# Shaping a nanobody against YafP

The target is the putative N-acetyltransferase YafP from Rhodobacterales.

Target sequence: MPWLPVVHSADEDLWFFSTIVIPAENVWVARDGSDVAGFVSANEGWLNHLYVDPGYWRRGIGSELLSEARADADELQLWTFQRNTDARRFYAAHGFDECELTDGQDNEERTPDVRMVWVRRR

Starting nanobody (both chains are numbered sequentially): QVQLQESGGGLVQAGESLRLSCAASGGTFRDYGLGWFRQAPGKEREFVASIRGRVDIIYAMDFVKGRFTISRDNSKNTLYLQMNSLKPEDTAVYYCAADSRGSRGYGASFFDYWGQGTQVTVSS

Computed backbone of the complex, before any changes:
Amino acid sequence: MPWLPVVHSADEDLWFFSTIVIPAENVWVARDGSDVAGFVSANEGWLNHLYVDPGYWRRGIGSELLSEARADADELQLWTFQRNTDARRFYAAHGFDECELTDGQDNEERTPDVRMVWVRRR
Amino acid sequence: QVQLQESGGGLVQAGESLRLSCAASGGTFRDYGLGWFRQAPGKEREFVASIRGRVDIIYAMDFVKGRFTISRDNSKNTLYLQMNSLKPEDTAVYYCAADSRGSRGYGASFFDYWGQGTQVTVSS
Repeated sequence: MPWLPVVHSADEDLWFFSTIVIPAENVWVARDGSDVAGFVSANEGWLNHLYVDPGYWRRGIGSELLSEARADADELQLWTFQRNTDARRFYAAHGFDECELTDGQDNEERTPDVRMVWVRRR
Repeated sequence: QVQLQESGGGLVQAGESLRLSCAASGGTFRDYGLGWFRQAPGKEREFVASIRGRVDIIYAMDFVKGRFTISRDNSKNTLYLQMNSLKPEDTAVYYCAADSRGSRGYGASFFDYWGQGTQVTVSS
């Protein structure tokens, strides 16, 4: 799913994020034997990273990672670029709603983004 | 009915490593969520790490990140915890646990099968 790398560049290696241990974030790592297939990170209601290695796309790994990240959460939110239509479709299919569109002047990429929110029912 | 038995605990010095094993019998745990918990004297049982999902999705608490690695070998019906760079505060009874119900949580109440525990003691 090409939508995942847009939040963080495809050049940012899973090794970098999982090895450095992002402070104050929870990280879930998907492994297939010795291979790292993907990861998700979240902190204080924010889903900050969801990456699946392109060799593992279309196997449901992104959905499994998301399910783990929200297992103990009542709400999650994230930012993704408005042009990243695949990510927007993925999160919409998983119950996220688009809540806020920006022109992107305050983000590092200076690119229009959208905030998406999921809330656990009941 | 699955039964779990831990092994590999013992007395080690700070900075050393141990590998814990948890063997399952009476059934396979291939489809179960698996985890390690620990309980120090006078403290509540606390979550350490878990492995779940069709691929192995791994989660571990911050206090053990980079030092402990959870893994499993479904062909041997065995769960592992590799513990490196051990500290005296890691001293505890370590329990393996399994969730046969498909729960998605990290508290002890989400796990319905438990081993009897193995003691890990880390001296300074």

All structures and binding outcomes here come from computation, not measurement.

## 1. Binder position 57

What does I57->K do in CDR2?

Result: Predicted affinity is much lower, and the swap is dropped. I57 nestles among target W28, A30, E64, L65 and E68, where a strand meets a helix. With lysine, the complex cannot be modelled reliably, probably because a charge suits this partly hydrophobic pocket poorly.

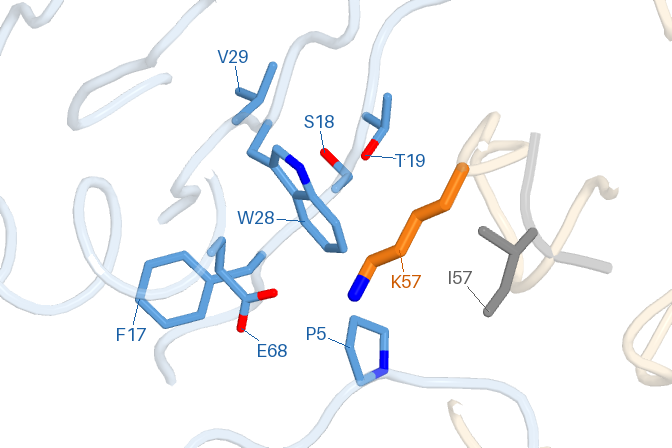
I57->K near target W28, V29 and E68, with the old side chain gray, the new one orange and the target's residues blue. Dashes in these pictures mark polar contacts in a single prediction; the text goes by what most predictions agree on, which may be fewer bonds.

## 2. Binder position 52

How does R52->Q fare in CDR2?

Result: The design is far less likely to bind, by the model, so R52 stays. Arginine lies against target E68, while the glutamine variant has no dependable placement. Losing positive charge beside an acidic helix may be costly in this sequence.

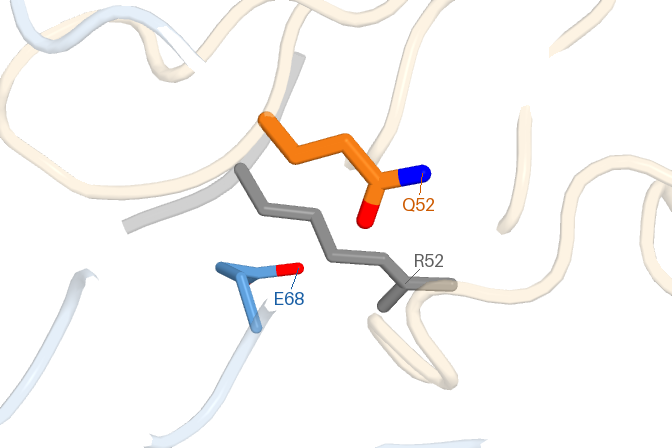
R52->Q beside target E68.

## 3. Binder positions 52, 56 and 57

What follows from R52->H, D56->Q and I57->D together in CDR2?

Result: Predicted affinity is much lower, and all three are discarded. The variant's position on the target is uncertain. The swaps alter R52's contact with target E68, the residue that pairs backbones with target R31, and the pocket's isoleucine. Aspartate near target E64 and E68 is a plausible culprit, but is not tested alone.

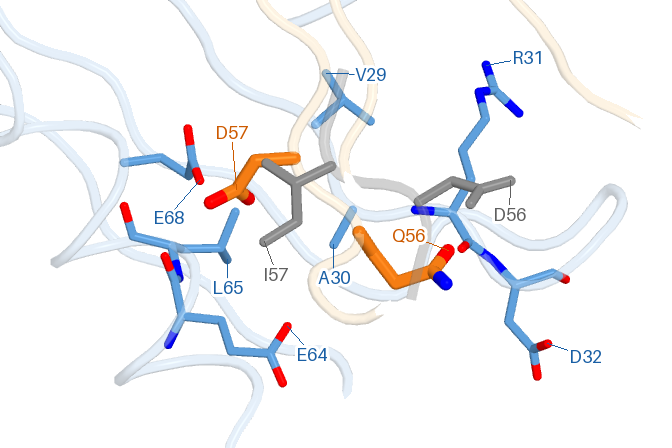
I57->D and D56->Q, laid onto the parent sequence's pose, near target A30, R31, E64 and E68.

## 4. Binder positions 57 and 106

What about I57->S in CDR2 with Y106->P in CDR3?

Result: By the model, binding is far less likely, and the parent sequence stands. Y106 hydrogen-bonds to target W28 and E68 and rests against D72. The variant yields no trustworthy arrangement. Serine may underfill the pocket, and proline may distort CDR3.

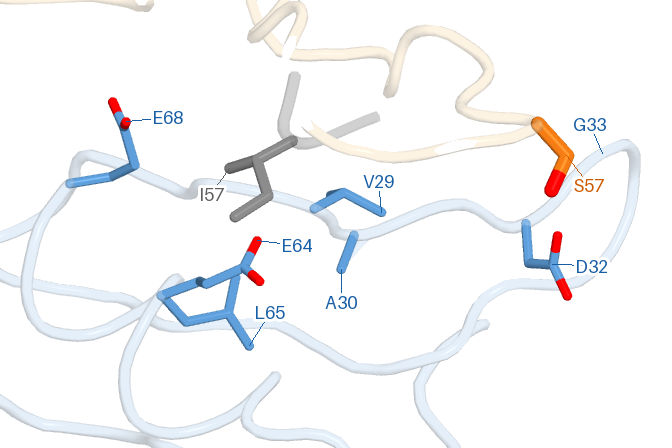
I57->S, laid onto the parent sequence's pose, near target A30, E64, L65 and E68.

## 5. Binder position 104

Where does R104->F in CDR3 lead?

Result: To much lower predicted affinity, so R104 remains. Arginine leans on target S67 and forms a salt bridge with E68. Phenylalanine cannot make that bridge, and the model finds no convincing complex. At this stage, a bulky nonpolar ring seems ill suited to the polar helix face.

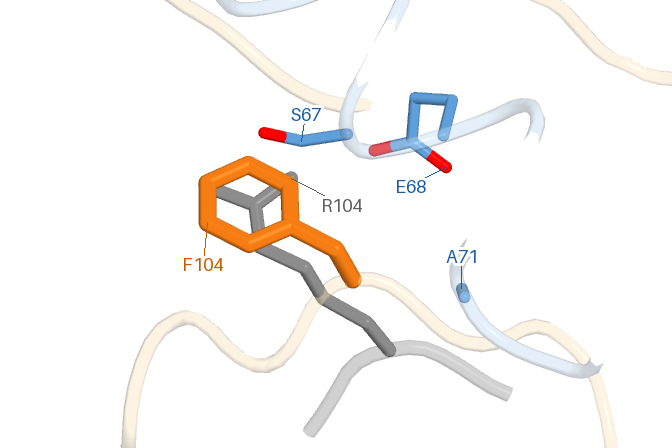
R104->F near target S67, E68 and A71.

## 6. Binder position 55

How does the design respond to V55->F in CDR2?

Result: Predicted affinity is higher, and F55 enters the parent sequence. Valine touches target A30, R31 and I61. Phenylalanine gives up A30 but also reaches target D32 and Y56, and the backbone hydrogen bond with R31 passes from binder D56 to F55. The ring probably helps by covering more surface.

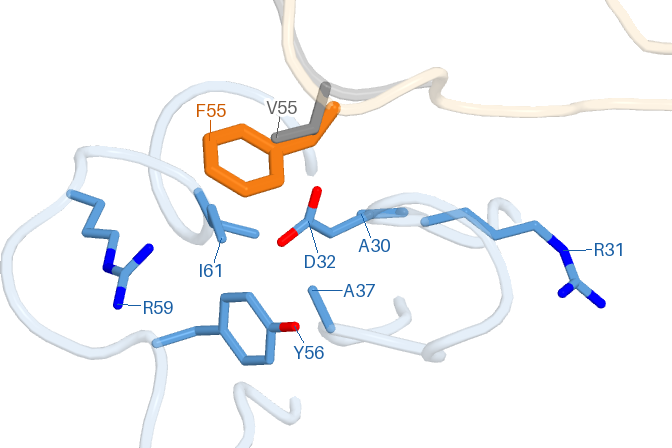
V55->F among target R31, D32, Y56 and I61.

## 7. Binder position 58

What happens with I58->T in CDR2?

Result: The design is more likely to bind, by the model, and T58 is kept. Both residues pair backbones with target V29, but threonine adds a hydrogen bond to R31. It retains a branched shape that suits strands, and its hydroxyl plausibly makes a better neighbour for arginine.

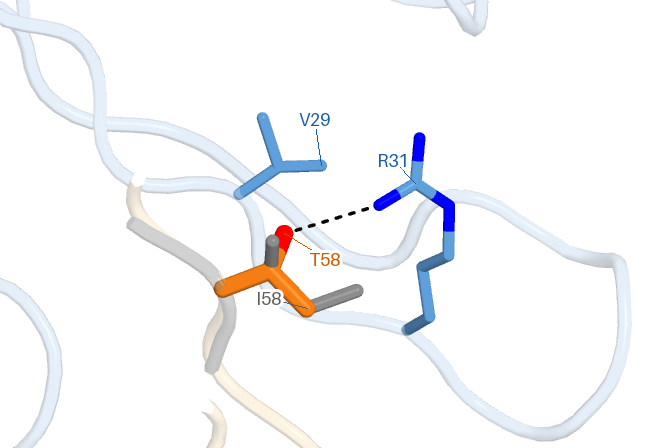
I58->T beside target V29 and R31.

## 8. Binder positions 58, 104 and 109

How does T58->I in CDR2 combine with R104->Y and S109->E in CDR3?

Result: Predicted affinity is lower, and none is retained. Reversing the previous step removes the hydrogen bond to target R31. R104, which now bridges to target E64 and E68, gives way to a ring that merely lies against S67 and E68. Either loss could matter. Position 109 makes no lasting contact, and binder K65 shifts from target V21 to I22.

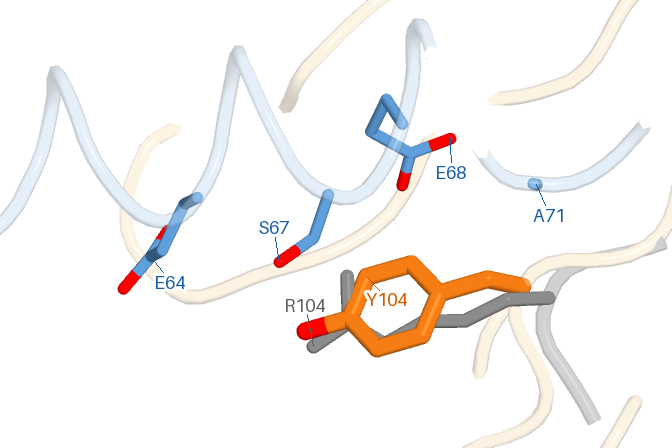
R104->Y near target E64, S67, E68 and A71.

## 9. Binder positions 52, 54 and 106

What comes of R52->K and R54->D in CDR2 with Y106->H in CDR3?

Result: The model rates binding less likely, leaving the parent sequence unchanged. K52 preserves the salt bridge R52 now makes with target E68, but D54 loses R54's hydrogen bond to the target R59 backbone. H106 gives up tyrosine's hydrogen bonds and only grazes target W28 and D72. Added negative charge near an acidic surface may contribute, though the effects cannot be separated.

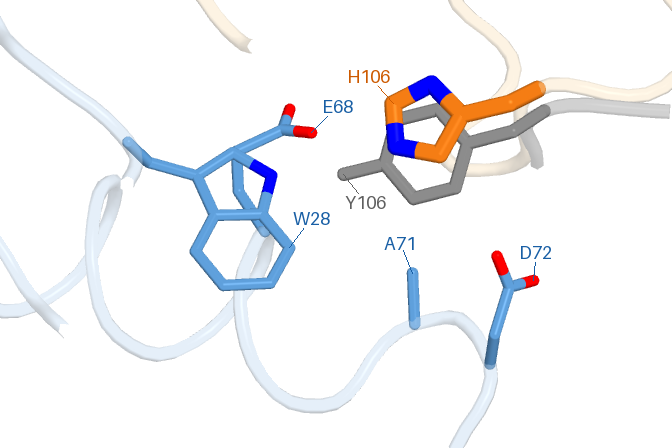
Y106->H near target W28, E68, A71 and D72.

## 10. Binder position 106

What does Y106->N do in CDR3?

Result: Predicted affinity is about the same, and Y106 stays. Tyrosine hydrogen-bonds to target W28 and E68 and touches A71 and D72, whereas asparagine just brushes D72. Binder T58 also loses its bond to target R31. The contacts do not explain the tie, which suggests that tyrosine is dispensable.

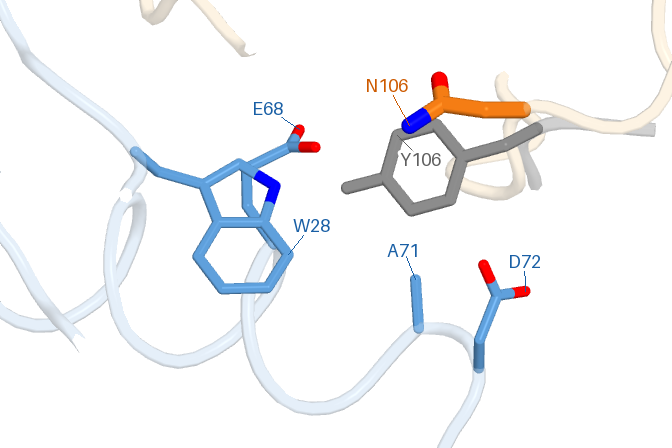
Y106->N near target W28, E68, A71 and D72.

## 11. Binder positions 57, 59 and 105

How do I57->F and Y59->W in CDR2 fare with G105->A in CDR3?

Result: Binding is far less likely, by the model, and the set is dropped. In the parent sequence, I57 fills its pocket, Y59 hydrogen-bonds to target N26 and lies against W28, and G105 skims target D72. The variant cannot be placed with any certainty. Two enlarged side chains may crowd the area around W28, though neither is tested alone.

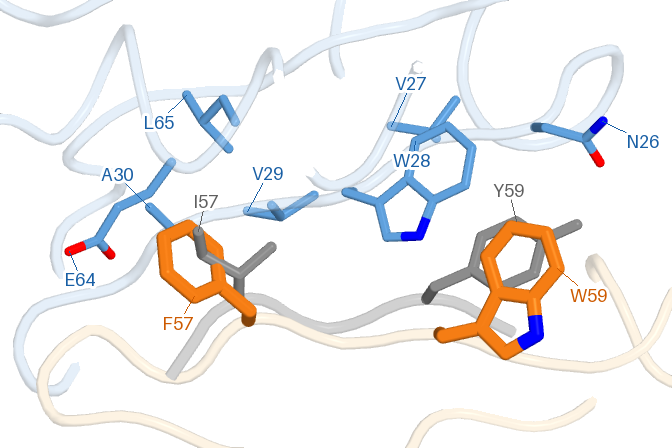
I57->F and Y59->W near target N26, W28, A30 and L65.

## 12. Binder position 106

What follows from Y106->K in CDR3?

Result: Predicted affinity is higher, so K106 is carried forward. Lysine trades tyrosine's hydrogen bonds to target W28 and E68 for a salt bridge with D72, and binder R104 gains close contact with E68. Since neutral asparagine only ties with tyrosine, positive charge is the likely advantage.

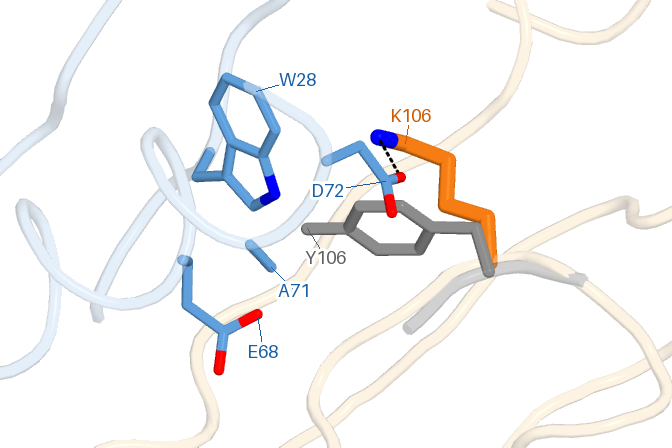
Y106->K near target W28, E68, A71 and D72.

## 13. Binder positions 105 and 109

What about G105->R with S109->E, both in CDR3?

Result: The pair makes binding more likely, by the model, and both join the parent sequence. Glycine hardly reaches target A71 and D72. Arginine lies against both, hydrogen-bonds to the A71 backbone and forms a salt bridge with D72. Position 109 still has no lasting contact. The new contacts all come from R105, but the step does not isolate its effect.

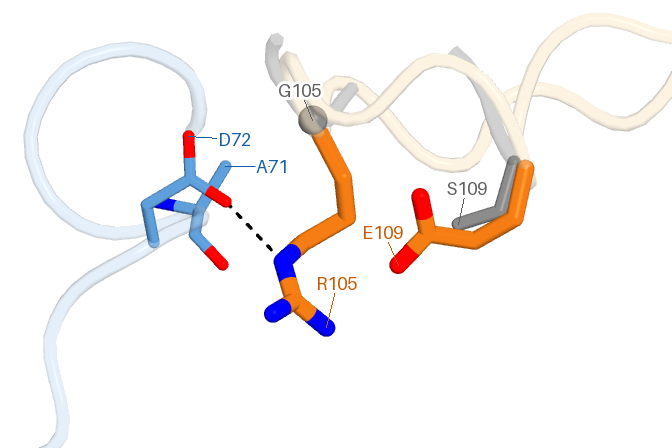
G105->R and S109->E, with target A71 and D72.

## 14. Binder position 54

Where does R54->S in CDR2 lead?

Result: Predicted affinity is essentially unchanged, and R54 remains. Serine loses the hydrogen bond to the target R59 backbone and finds no replacement, so that bond appears to contribute little.

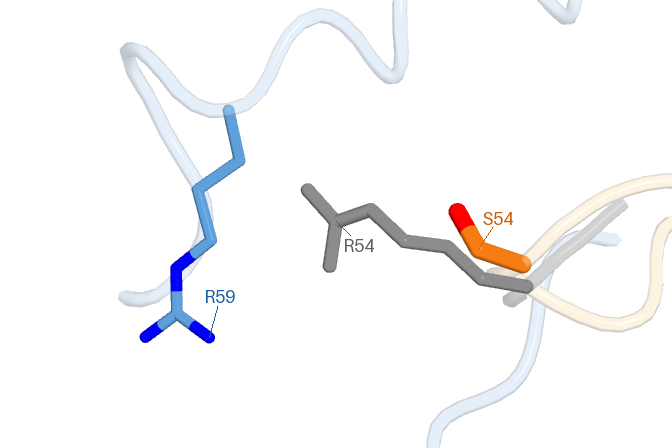
R54->S near target R59.

## 15. Binder positions 52, 102 and 104

How does R52->Q in CDR2 combine with G102->Q and R104->G in CDR3?

Result: Predicted affinity is higher, and all three are kept. Both arginines give up salt bridges with target E68. Q52 hydrogen-bonds to it instead, G104 only skims target E68, A71 and D72, and position 102 makes no lasting contact. Meanwhile, binder R54 gains a salt bridge with target E64.

Why does R52->Q fare so differently in step 2? The contacts do not settle this. R105 and K106 may now supply enough positive charge, and glycine may let CDR3 relax, but no single swap can take the credit.

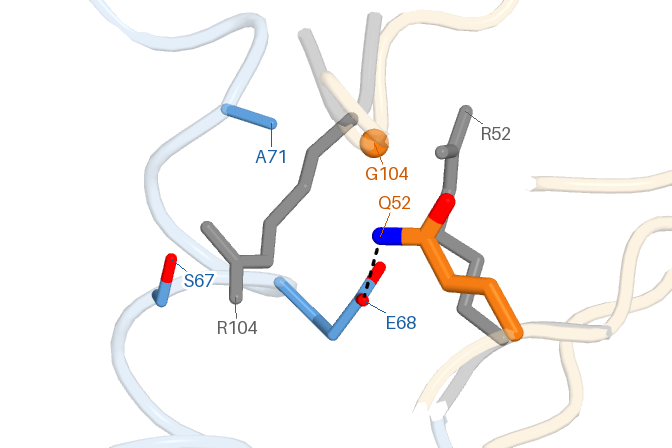
R104->G and R52->Q near target S67, E68 and A71.

## What the target wants

The best design comes from step 15, with much higher predicted affinity than the start and a confidently modelled interface. It carries R52->Q, V55->F, I58->T, G102->Q, R104->G, G105->R, Y106->K and S109->E.

Final sequence: QVQLQESGGGLVQAGESLRLSCAASGGTFRDYGLGWFRQAPGKEREFVASIQGRFDITYAMDFVKGRFTISRDNSKNTLYLQMNSLKPEDTAVYYCAADSRQSGRKGAEFFDYWGQGTQVTVSS

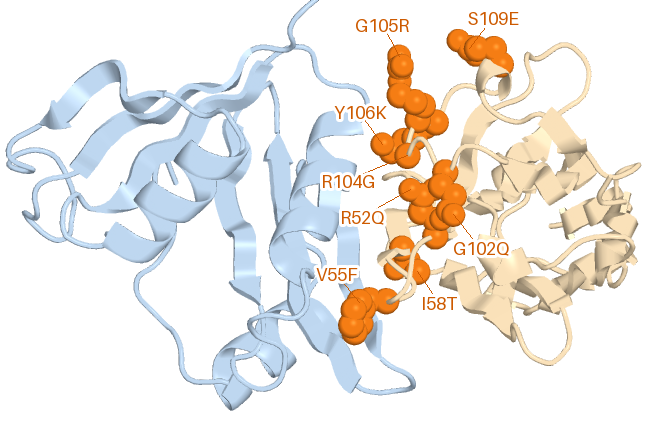
The final complex, with the target pale blue, the binder pale orange and side chains that differ from the start as orange spheres.

The predictions favor a CDR2 that pairs backbones with target V29 and R31. Along it, they favor an aromatic ring at binder 55, isoleucine in the pocket at 57, and a small hydrogen-bonding side chain at 58. Binder Y59 and framework K65 hold the region around target E25 and N26, though neither is tested alone.

On the target's acidic side, the predictions favor positive charge facing D72, shown most directly by binder K106 and supported by R105. Target E68 keeps a polar partner at binder 52, while position 54 tolerates serine.

The predictions argue against replacing I57, since every variant that does so fares far worse, and against aromatic rings at 104. Removing the arginines at 52 and 104 depends on context: it is favored only in a combined swap, with F55, T58, R105 and K106 already in place.